# Recognition of the tissue-type plasminogen activator kringle domain by an antibody Fv

Target, a kringle domain of human tissue-type plasminogen activator: CYFGNGSAYRGTHSLTESGASCLPWNSMILIGKVYTAQNPSAQALGLGKHNYCRNPDGDAKPWCHVLKNRRLTWEYCDVPSC

Starting antibody Fv: VH: QVQLQESGPGLVKPSETLSLTCTVSGFPVSKGAWHWVRQAPGKGLEWLGVILPGGVTNYNTPFTSRLTISVDTSKNQFSLKLSSVTAADTAVYYCARIRQNSSSHWGQGTLVTVSS VL: EIVLTQSPDFQSVTPKEKVTITCRASQSVNEYLHWYQQKPDQSPKLLIKHASTLDSGIPSRFSGSGSGTDFTLTINSLEAEDAATYYCQQLNSWPLTFGQGTKLEIK

This is the structural model for those sequences.
Amino acid sequence: CYFGNGSAYRGTHSLTESGASCLPWNSMILIGKVYTAQNPSAQALGLGKHNYCRNPDGDAKPWCHVLKNRRLTWEYCDVPSC
Amino acid sequence: QVQLQESGPGLVKPSETLSLTCTVSGFPVSKGAWHWVRQAPGKGLEWLGVILPGGVTNYNTPFTSRLTISVDTSKNQFSLKLSSVTAADTAVYYCARIRQNSSSHWGQGTLVTVSS
Amino acid sequence: EIVLTQSPDFQSVTPKEKVTITCRASQSVNEYLHWYQQKPDQSPKLLIKHASTLDSGIPSRFSGSGSGTDFTLTINSLEAEDAATYYCQQLNSWPLTFGQGTKLEIK
């Protein structure tokens, strides 16, 4: 579960509300994007070599990048609020 | 319910440091992403930088040597310091909460004039 | 850095007409693009987030579409209060960037 908006969430949930699997934050598809494990200080945002839900931008709840129909997008994760 | 308000001097002398504070109400400053954006008179919006949860900063390229964004959790504020200002830094400065898929929140803006 | 080019820079428009504003990115921004409205002496106001999602409280005459490099903001039946400057913003890559703006005036 996550507290508040989940900006501090560091759990291992990796599925979105639609049931899609999160892309790893170190995926090559994410090179150059605002929220990726390759960015400086990414570890402070909870980003790393994993596909777990995170909230690096202080959004409403944890989210992740997904591929849908070969298109990169994002979705909120199906992680319960505490 | 989240509210942002800029404060600071409206007049800064050339070569000095422009210093602004944004007071955040209704949300912990430590858990948000806080941006500074400016707009020169009659011109478009220019993104300056952000401080993210965990203290991670990102600055627009022309400002990397002059800009510092920081957080004061005890006052629930974040701030901007822009060193070595010139007349080109005259603008309305906005603090903002900008998110990928949620609403944004903006301060009312504060005009800073750089003049002798 | 990703350059966003809006078209047109300026448009004089008649009430109740359909207005289309475009934003073209110098490289793909996927769907990570917001649209803002700014009236004189006011802060920007978010209209459309993530290319096509209407923000809460925004009238349904506003809509957004597009992905990749080509994006459109549409005002389906223009009202007098829609006279403003409109900006697109990409949130795909650092640094974040805005388009140069499109100013709409009422004829």

Numbering runs sequentially along each chain rather than following an antibody scheme. Antibody residues are labelled heavy-chain or light-chain; all others belong to the target.

The site combines strand residues, including Trp63, His65, Leu72, Trp74 and Tyr76, with two loops, one bearing Lys33, Val34 and Tyr35, the other the acidic Asp57 and Asp59. Heavy-chain CDR3 lies along the acidic loop, while the light chain spans from Val34 to Trp74. The other heavy-chain loops reach Asn5, Ser7 and the helical Leu45.

All structures and effects described here are computational predictions, untested by experiment. Each variant is built on and compared with the best design so far, called the template.

## Variant 1

Heavy-chain Gln100Leu and Asn101His together are predicted to boost binding. The leucine gives up packing against Asp57 and reaches Trp63, keeping the Tyr35 contact and the backbone hydrogen bonds to both aspartates. The histidine retains the asparagine's contacts, adds packing against Asp59 and Trp63, and hydrogen-bonds to Trp74.

A hydrocarbon and a flat ring plausibly suit this aromatic surface better than two amides, although their contributions cannot be separated. This variant becomes the template.

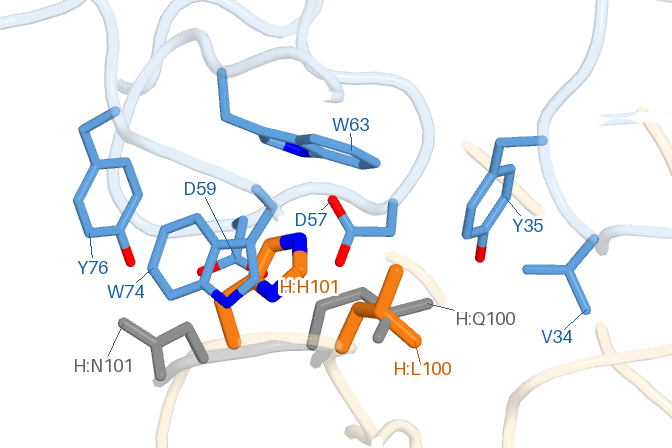
Heavy-chain Gln100Leu and Asn101His near Tyr35, Trp63 and Trp74, with old side chains gray, new ones orange and target residues blue. Each close-up shows one of several predicted models, with close polar atoms joined by dashes; the text follows the consensus of the predictions, so the two can differ.

## Variant 2

With heavy-chain Asn58His, predicted binding is essentially unchanged. Neither side chain at this CDR2 position makes lasting contact with the target, which probably explains the indifference. The mutation is not kept.

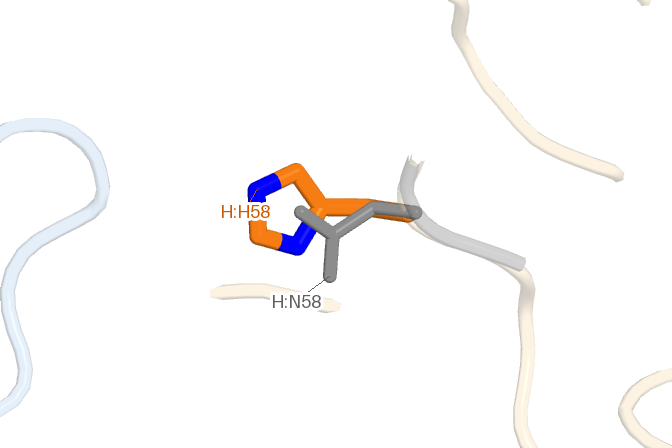
Heavy-chain Asn58His, with no target residue close enough to draw.

## Variant 3

Heavy-chain Val56Ile with light-chain Tyr32Asn ranks about level with the template. The longer isoleucine adds Ala44 to the valine's contacts with Ser41 and Leu45. The asparagine loses the tyrosine's hold on Lys33 and His65, and heavy-chain CDR3 sheds some packing. Gains and losses may cancel, or both may be minor. The template stays.

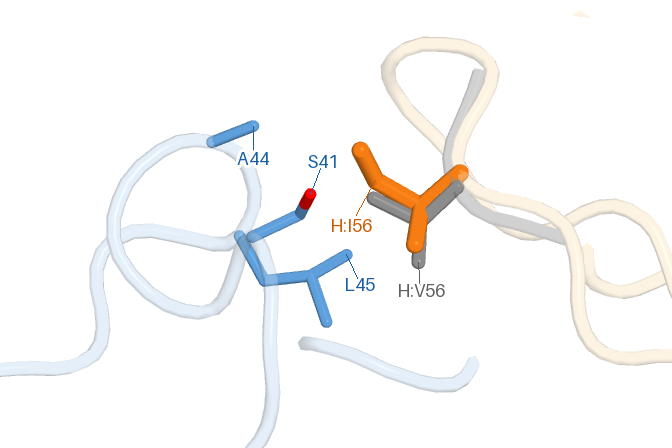
Heavy-chain Val56Ile beside Ser41, Ala44 and Leu45.

## Variant 4

Heavy-chain Lys31Thr and His101Trp leave predicted binding about the same. The threonine preserves the hydrogen bond to Asn5, which is made through the backbone. The tryptophan covers Asp59, Trp63 and Trp74 as the histidine does, but lacks its hydrogen bond to Trp74. Ring packing may therefore matter more here than that bond. Neither mutation is adopted.

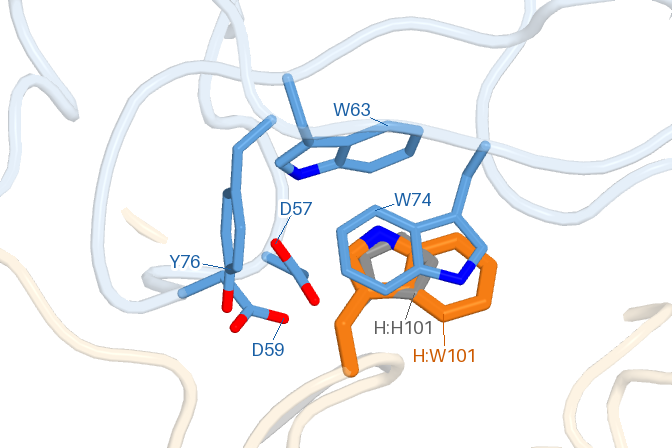
Heavy-chain His101Trp among Asp59, Trp63 and Trp74.

## Variant 5

Light-chain Trp94Tyr is predicted to diminish binding. The tryptophan rests against Val34 and Tyr35 and hydrogen-bonds to the Val34 backbone, whereas tyrosine keeps only the Val34 packing. Heavy-chain Leu52 also leaves Tyr35, and light-chain Glu31 exchanges its Arg71 salt bridge for a hydrogen bond to Thr73.

Aromatic character alone seems insufficient: the indole supplies both a broad face and a suitably placed NH donor. The tryptophan is retained.

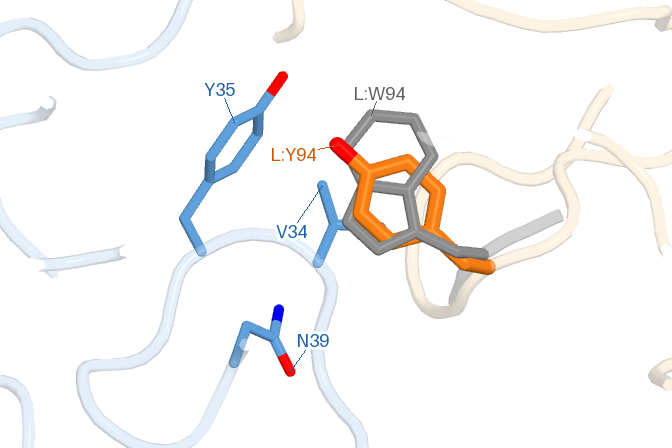
Light-chain Trp94Tyr beside Val34, Tyr35 and Asn39.

## Variant 6

The variant with heavy-chain Pro53Ala and His101Ser ranks far lower and is set aside. The alanine loses the proline's contact with Ser7 and only grazes Leu45. The serine hydrogen-bonds to Asp59 and Tyr76 and still meets Trp74, but no longer reaches Trp63. Extra polar bonds apparently fail to replace the lost packing, though either mutation could carry most of the cost.

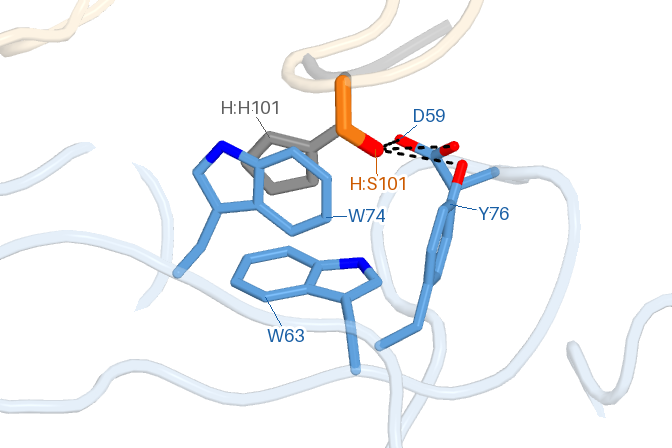
Heavy-chain His101Ser with Asp59, Trp63, Trp74 and Tyr76.

## Variant 7

Heavy-chain Gly54Tyr with light-chain Trp94Lys underperforms in silico. The tyrosine lies against Ala44, which the glycine merely brushes. The lysine still touches Val34 but loses both Tyr35 and the hydrogen bond to the Val34 backbone. These losses echo variant 5 and make the missing indole the likelier cause. The template stands.

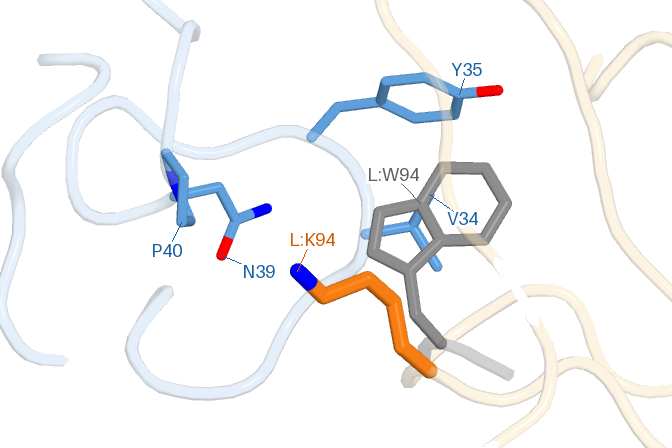
Light-chain Trp94Lys near Val34, Tyr35 and Pro40.

## Variant 8

Combining heavy-chain Ser102Asn with light-chain Trp94Thr gives a design that ranks far lower. No reliable binding geometry emerges, so new contacts cannot explain the result. In the template, the serine hydrogen-bonds to Asp59 and Tyr76 and the tryptophan holds Val34 and Tyr35; replacing both may remove too much support. Neither mutation is kept.

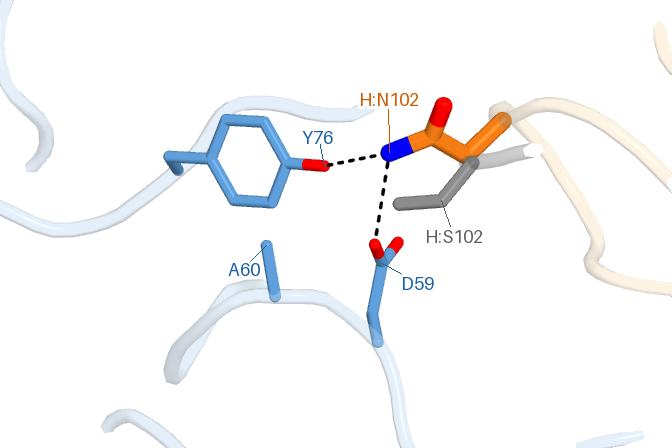
Heavy-chain Ser102Asn with Asp59, Ala60 and Tyr76.

## Variant 9

Light-chain Tyr32Phe is predicted to stabilize the complex. Removing the hydroxyl eliminates a hydrogen bond to His65, but the ring stays against that residue and trades its Lys33 contact for Leu72. Heavy-chain CDR3 also loses some contacts with Gly58 and Asp59.

This lone mutation accounts for the gain, perhaps because a wholly nonpolar ring sits more comfortably beside the leucine and costs less to strip of water. It enters the template.

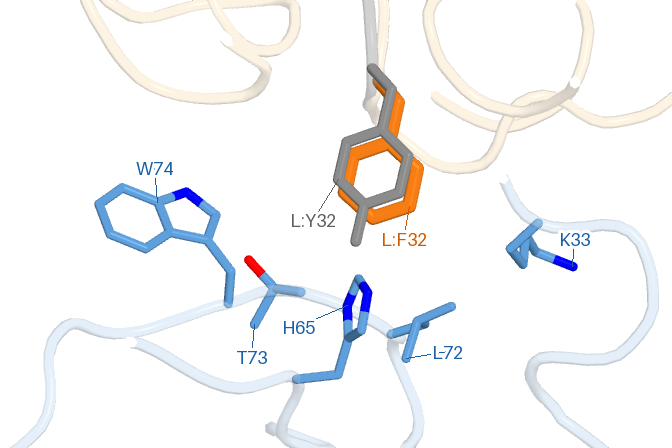
Light-chain Tyr32Phe among Lys33, His65 and Leu72.

## Variant 10

Predicted binding is reduced by heavy-chain Ala33Ser and Pro53Leu. Locally, both add contacts: the serine hydrogen-bonds to the Asp57 backbone, and the leucine reaches Pro56 as well as Ser7. Elsewhere, heavy-chain Val56 leaves Leu45 and light-chain Glu31 loses its salt bridge to Arg71. Proline restricts backbone motion, so its removal may change how the loop sits. The pair is not adopted.

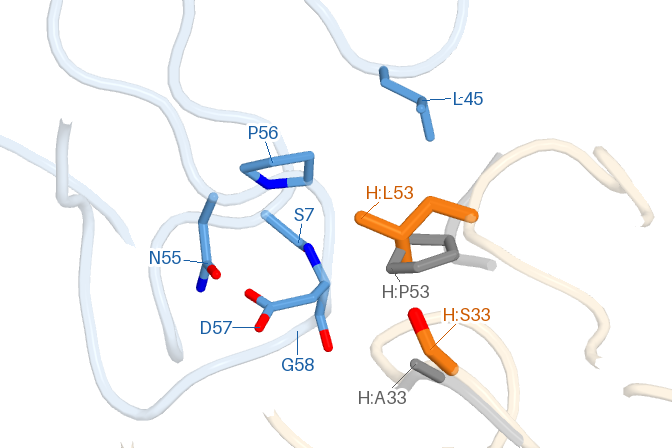
Heavy-chain Ala33Ser and Pro53Leu near Ser7, Pro56 and Asp57.

## Variant 11

Heavy-chain Ala33Ser with light-chain Asn30Tyr outperforms the template in silico. Here the serine simply rests against Asp57, as the alanine does. The tyrosine keeps the asparagine's Leu72 contact and adds Lys33, which light-chain Phe32 now touches too.

Aromatic rings can lie along the hydrocarbon stem of a lysine, making the tyrosine a plausible, though unisolated, source of the gain. The serine's presence also suggests that the proline replacement is the liability in variant 10. Both mutations are carried forward.

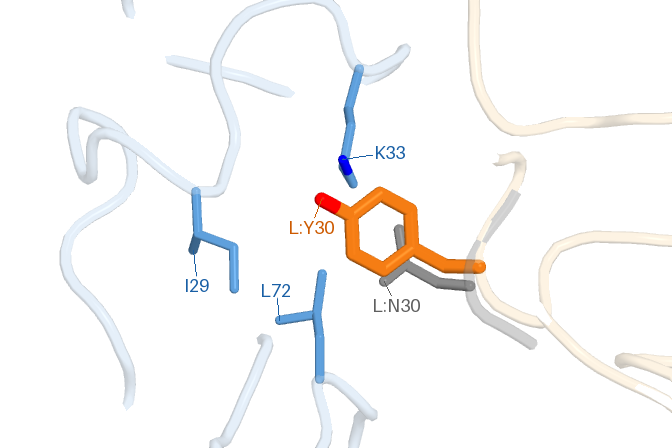
Light-chain Asn30Tyr beside Ile29, Lys33 and Leu72.

## Variant 12

Light-chain Ser52Thr and Ser93Thr have no appreciable effect on predicted binding. The first position makes no sustained target contact with either side chain. At the second, threonine preserves the hydrogen bond to the Gly32 backbone, as befits a conservative exchange. The template is unchanged.

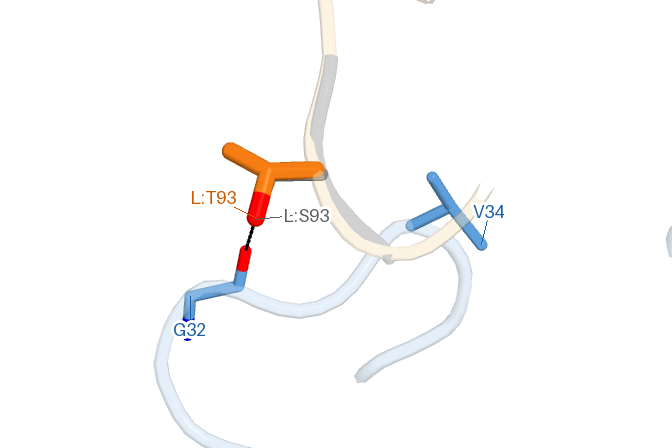
Light-chain Ser93Thr next to Gly32 and Val34.

## Variant 13

Light-chain Phe32Tyr and Asn92Leu are predicted to destabilize the complex. The restored tyrosine keeps Leu72 and engages Thr73, hydrogen-bonding to its backbone, but leaves Lys33 and His65. The leucine reproduces the asparagine's Lys33 packing and backbone bond to Val34. Taken with variant 9, this points toward the returning hydroxyl, without clearing the leucine. Both are discarded.

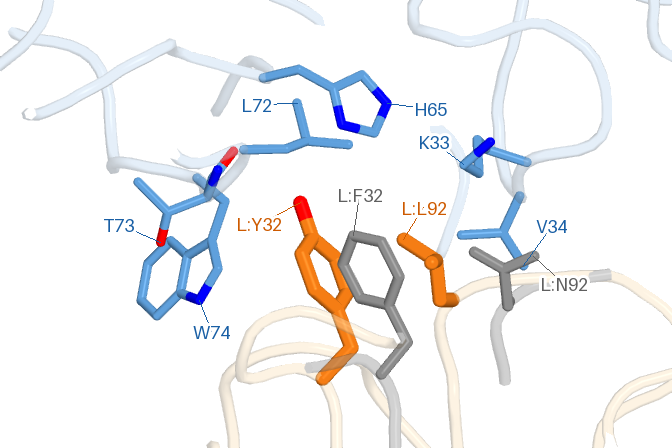
Light-chain Phe32Tyr and Asn92Leu with Lys33, Val34, His65 and Thr73.

## Variant 14

Heavy-chain Ser33Arg with light-chain Asn92Tyr ranks far lower. The template's serine and asparagine sit against Asp57 and Lys33, respectively, and much larger side chains may not fit there. The modelled complex is too uncertain to confirm this or to assign contacts. The template stays.

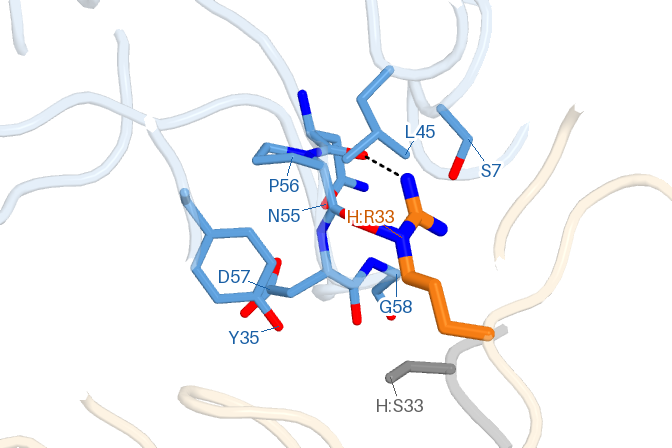
Heavy-chain Ser33Arg with Tyr35, Pro56 and Asp57.

## Variant 15

With heavy-chain Pro28Ser and Lys31Gly, predicted binding is slightly improved. Neither the proline nor the serine steadily engages the target. The glycine loses the lysine's packing against Asn5 but keeps the backbone hydrogen bond, while heavy-chain Arg99 gains contact with Gly58. These contacts do not clearly explain the small gain, which may reflect altered loop flexibility. Both mutations join the template.

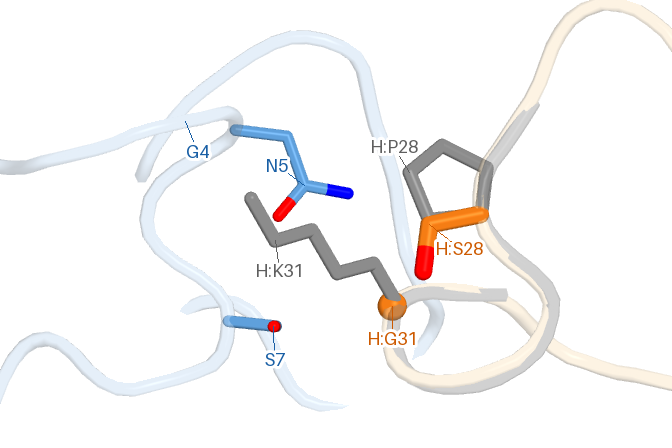
Heavy-chain Pro28Ser and Lys31Gly with Gly4, Asn5 and Ser7.

## Variant 16

Heavy-chain Ser102Tyr and light-chain Leu91Phe are predicted to diminish binding sharply. The tyrosine touches Ala60 but forfeits the serine's hydrogen bonds to Asp59 and Tyr76. The phenylalanine meets Val34 and Tyr35, where the leucine only skims Val34, yet neighbouring antibody residues lose contacts with Val34, Lys33 and His65. Lost polar bonds and crowding may both contribute, and neither mutation is kept.

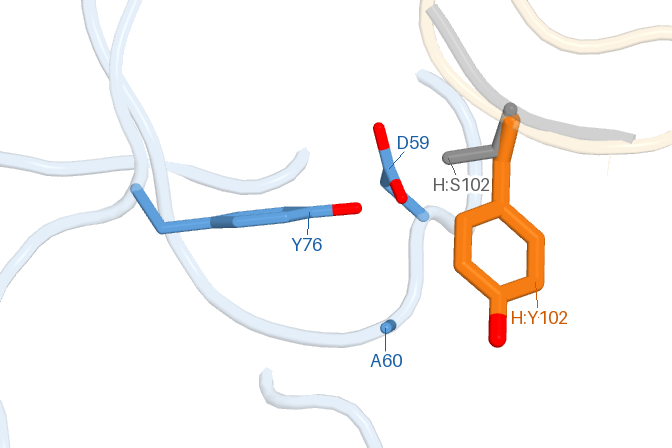
Heavy-chain Ser102Tyr beside Asp59, Ala60 and Tyr76.

## Variant 17

Heavy-chain His101Arg with light-chain His50Phe greatly underperforms in silico. The arginine lies against Trp74 and Tyr76 and adds hydrogen bonds, but abandons Trp63. The phenylalanine keeps Trp74 and adds Thr73, while heavy-chain Arg97 and Arg99 both lose Gly58. The loss of Trp63 recalls variant 6, although the light-chain mutation may share responsibility. The template is retained.

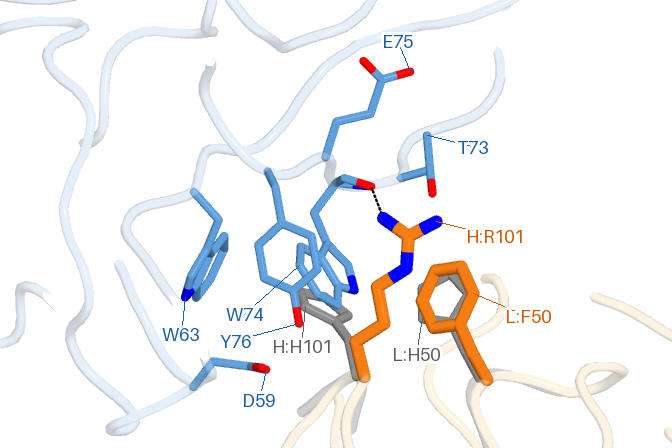
Heavy-chain His101Arg and light-chain His50Phe near Trp63, Thr73, Trp74 and Tyr76.

## The resulting design

The best design is variant 15, which ranks far higher than the starting Fv and has a confidently predicted interface. It carries heavy-chain Pro28Ser, Lys31Gly, Ala33Ser, Gln100Leu and Asn101His, with light-chain Asn30Tyr and Tyr32Phe.

Final sequence: VH: QVQLQESGPGLVKPSETLSLTCTVSGFSVSGGSWHWVRQAPGKGLEWLGVILPGGVTNYNTPFTSRLTISVDTSKNQFSLKLSSVTAADTAVYYCARIRLHSSSHWGQGTLVTVSS VL: EIVLTQSPDFQSVTPKEKVTITCRASQSVYEFLHWYQQKPDQSPKLLIKHASTLDSGIPSRFSGSGSGTDFTLTINSLEAEDAATYYCQQLNSWPLTFGQGTKLEIK

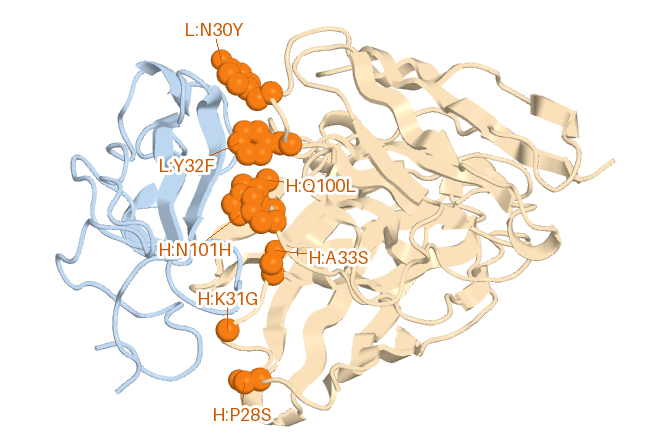
The final complex, with the target pale blue, the antibody pale orange and side chains that differ from the start as orange spheres.

## What this target wants from a binder

The predictions favor nonpolar and aromatic packing supported by a few well-placed polar bonds. Around Trp63 and Trp74, they favor leucine at heavy-chain 100 together with a ring, histidine or tryptophan, at heavy-chain 101. Over Lys33, His65 and Leu72, the preferred residues are tyrosine at light-chain 30 and phenylalanine at light-chain 32. Light-chain Trp94 supplies both packing and a hydrogen bond at the Val34–Tyr35 loop. The preferences at light-chain 32 and 94 are the firmest, because single mutations isolate them.

Paired mutations suggest keeping the rigid heavy-chain Pro53, a small residue at heavy-chain 33, and heavy-chain Ser102 for its bonds to Asp59 and Tyr76. Heavy-chain 31, which hydrogen-bonds through its backbone, accepts varied side chains.

The predictions disfavor replacing light-chain Trp94, restoring the hydroxyl at light-chain 32, and combinations that remove the ring at heavy-chain 101 or add bulk at heavy-chain 33 or 102 and light-chain 91 or 92. An extra hydrogen bond is no assurance of better predicted binding, particularly when established packing is lost along the way.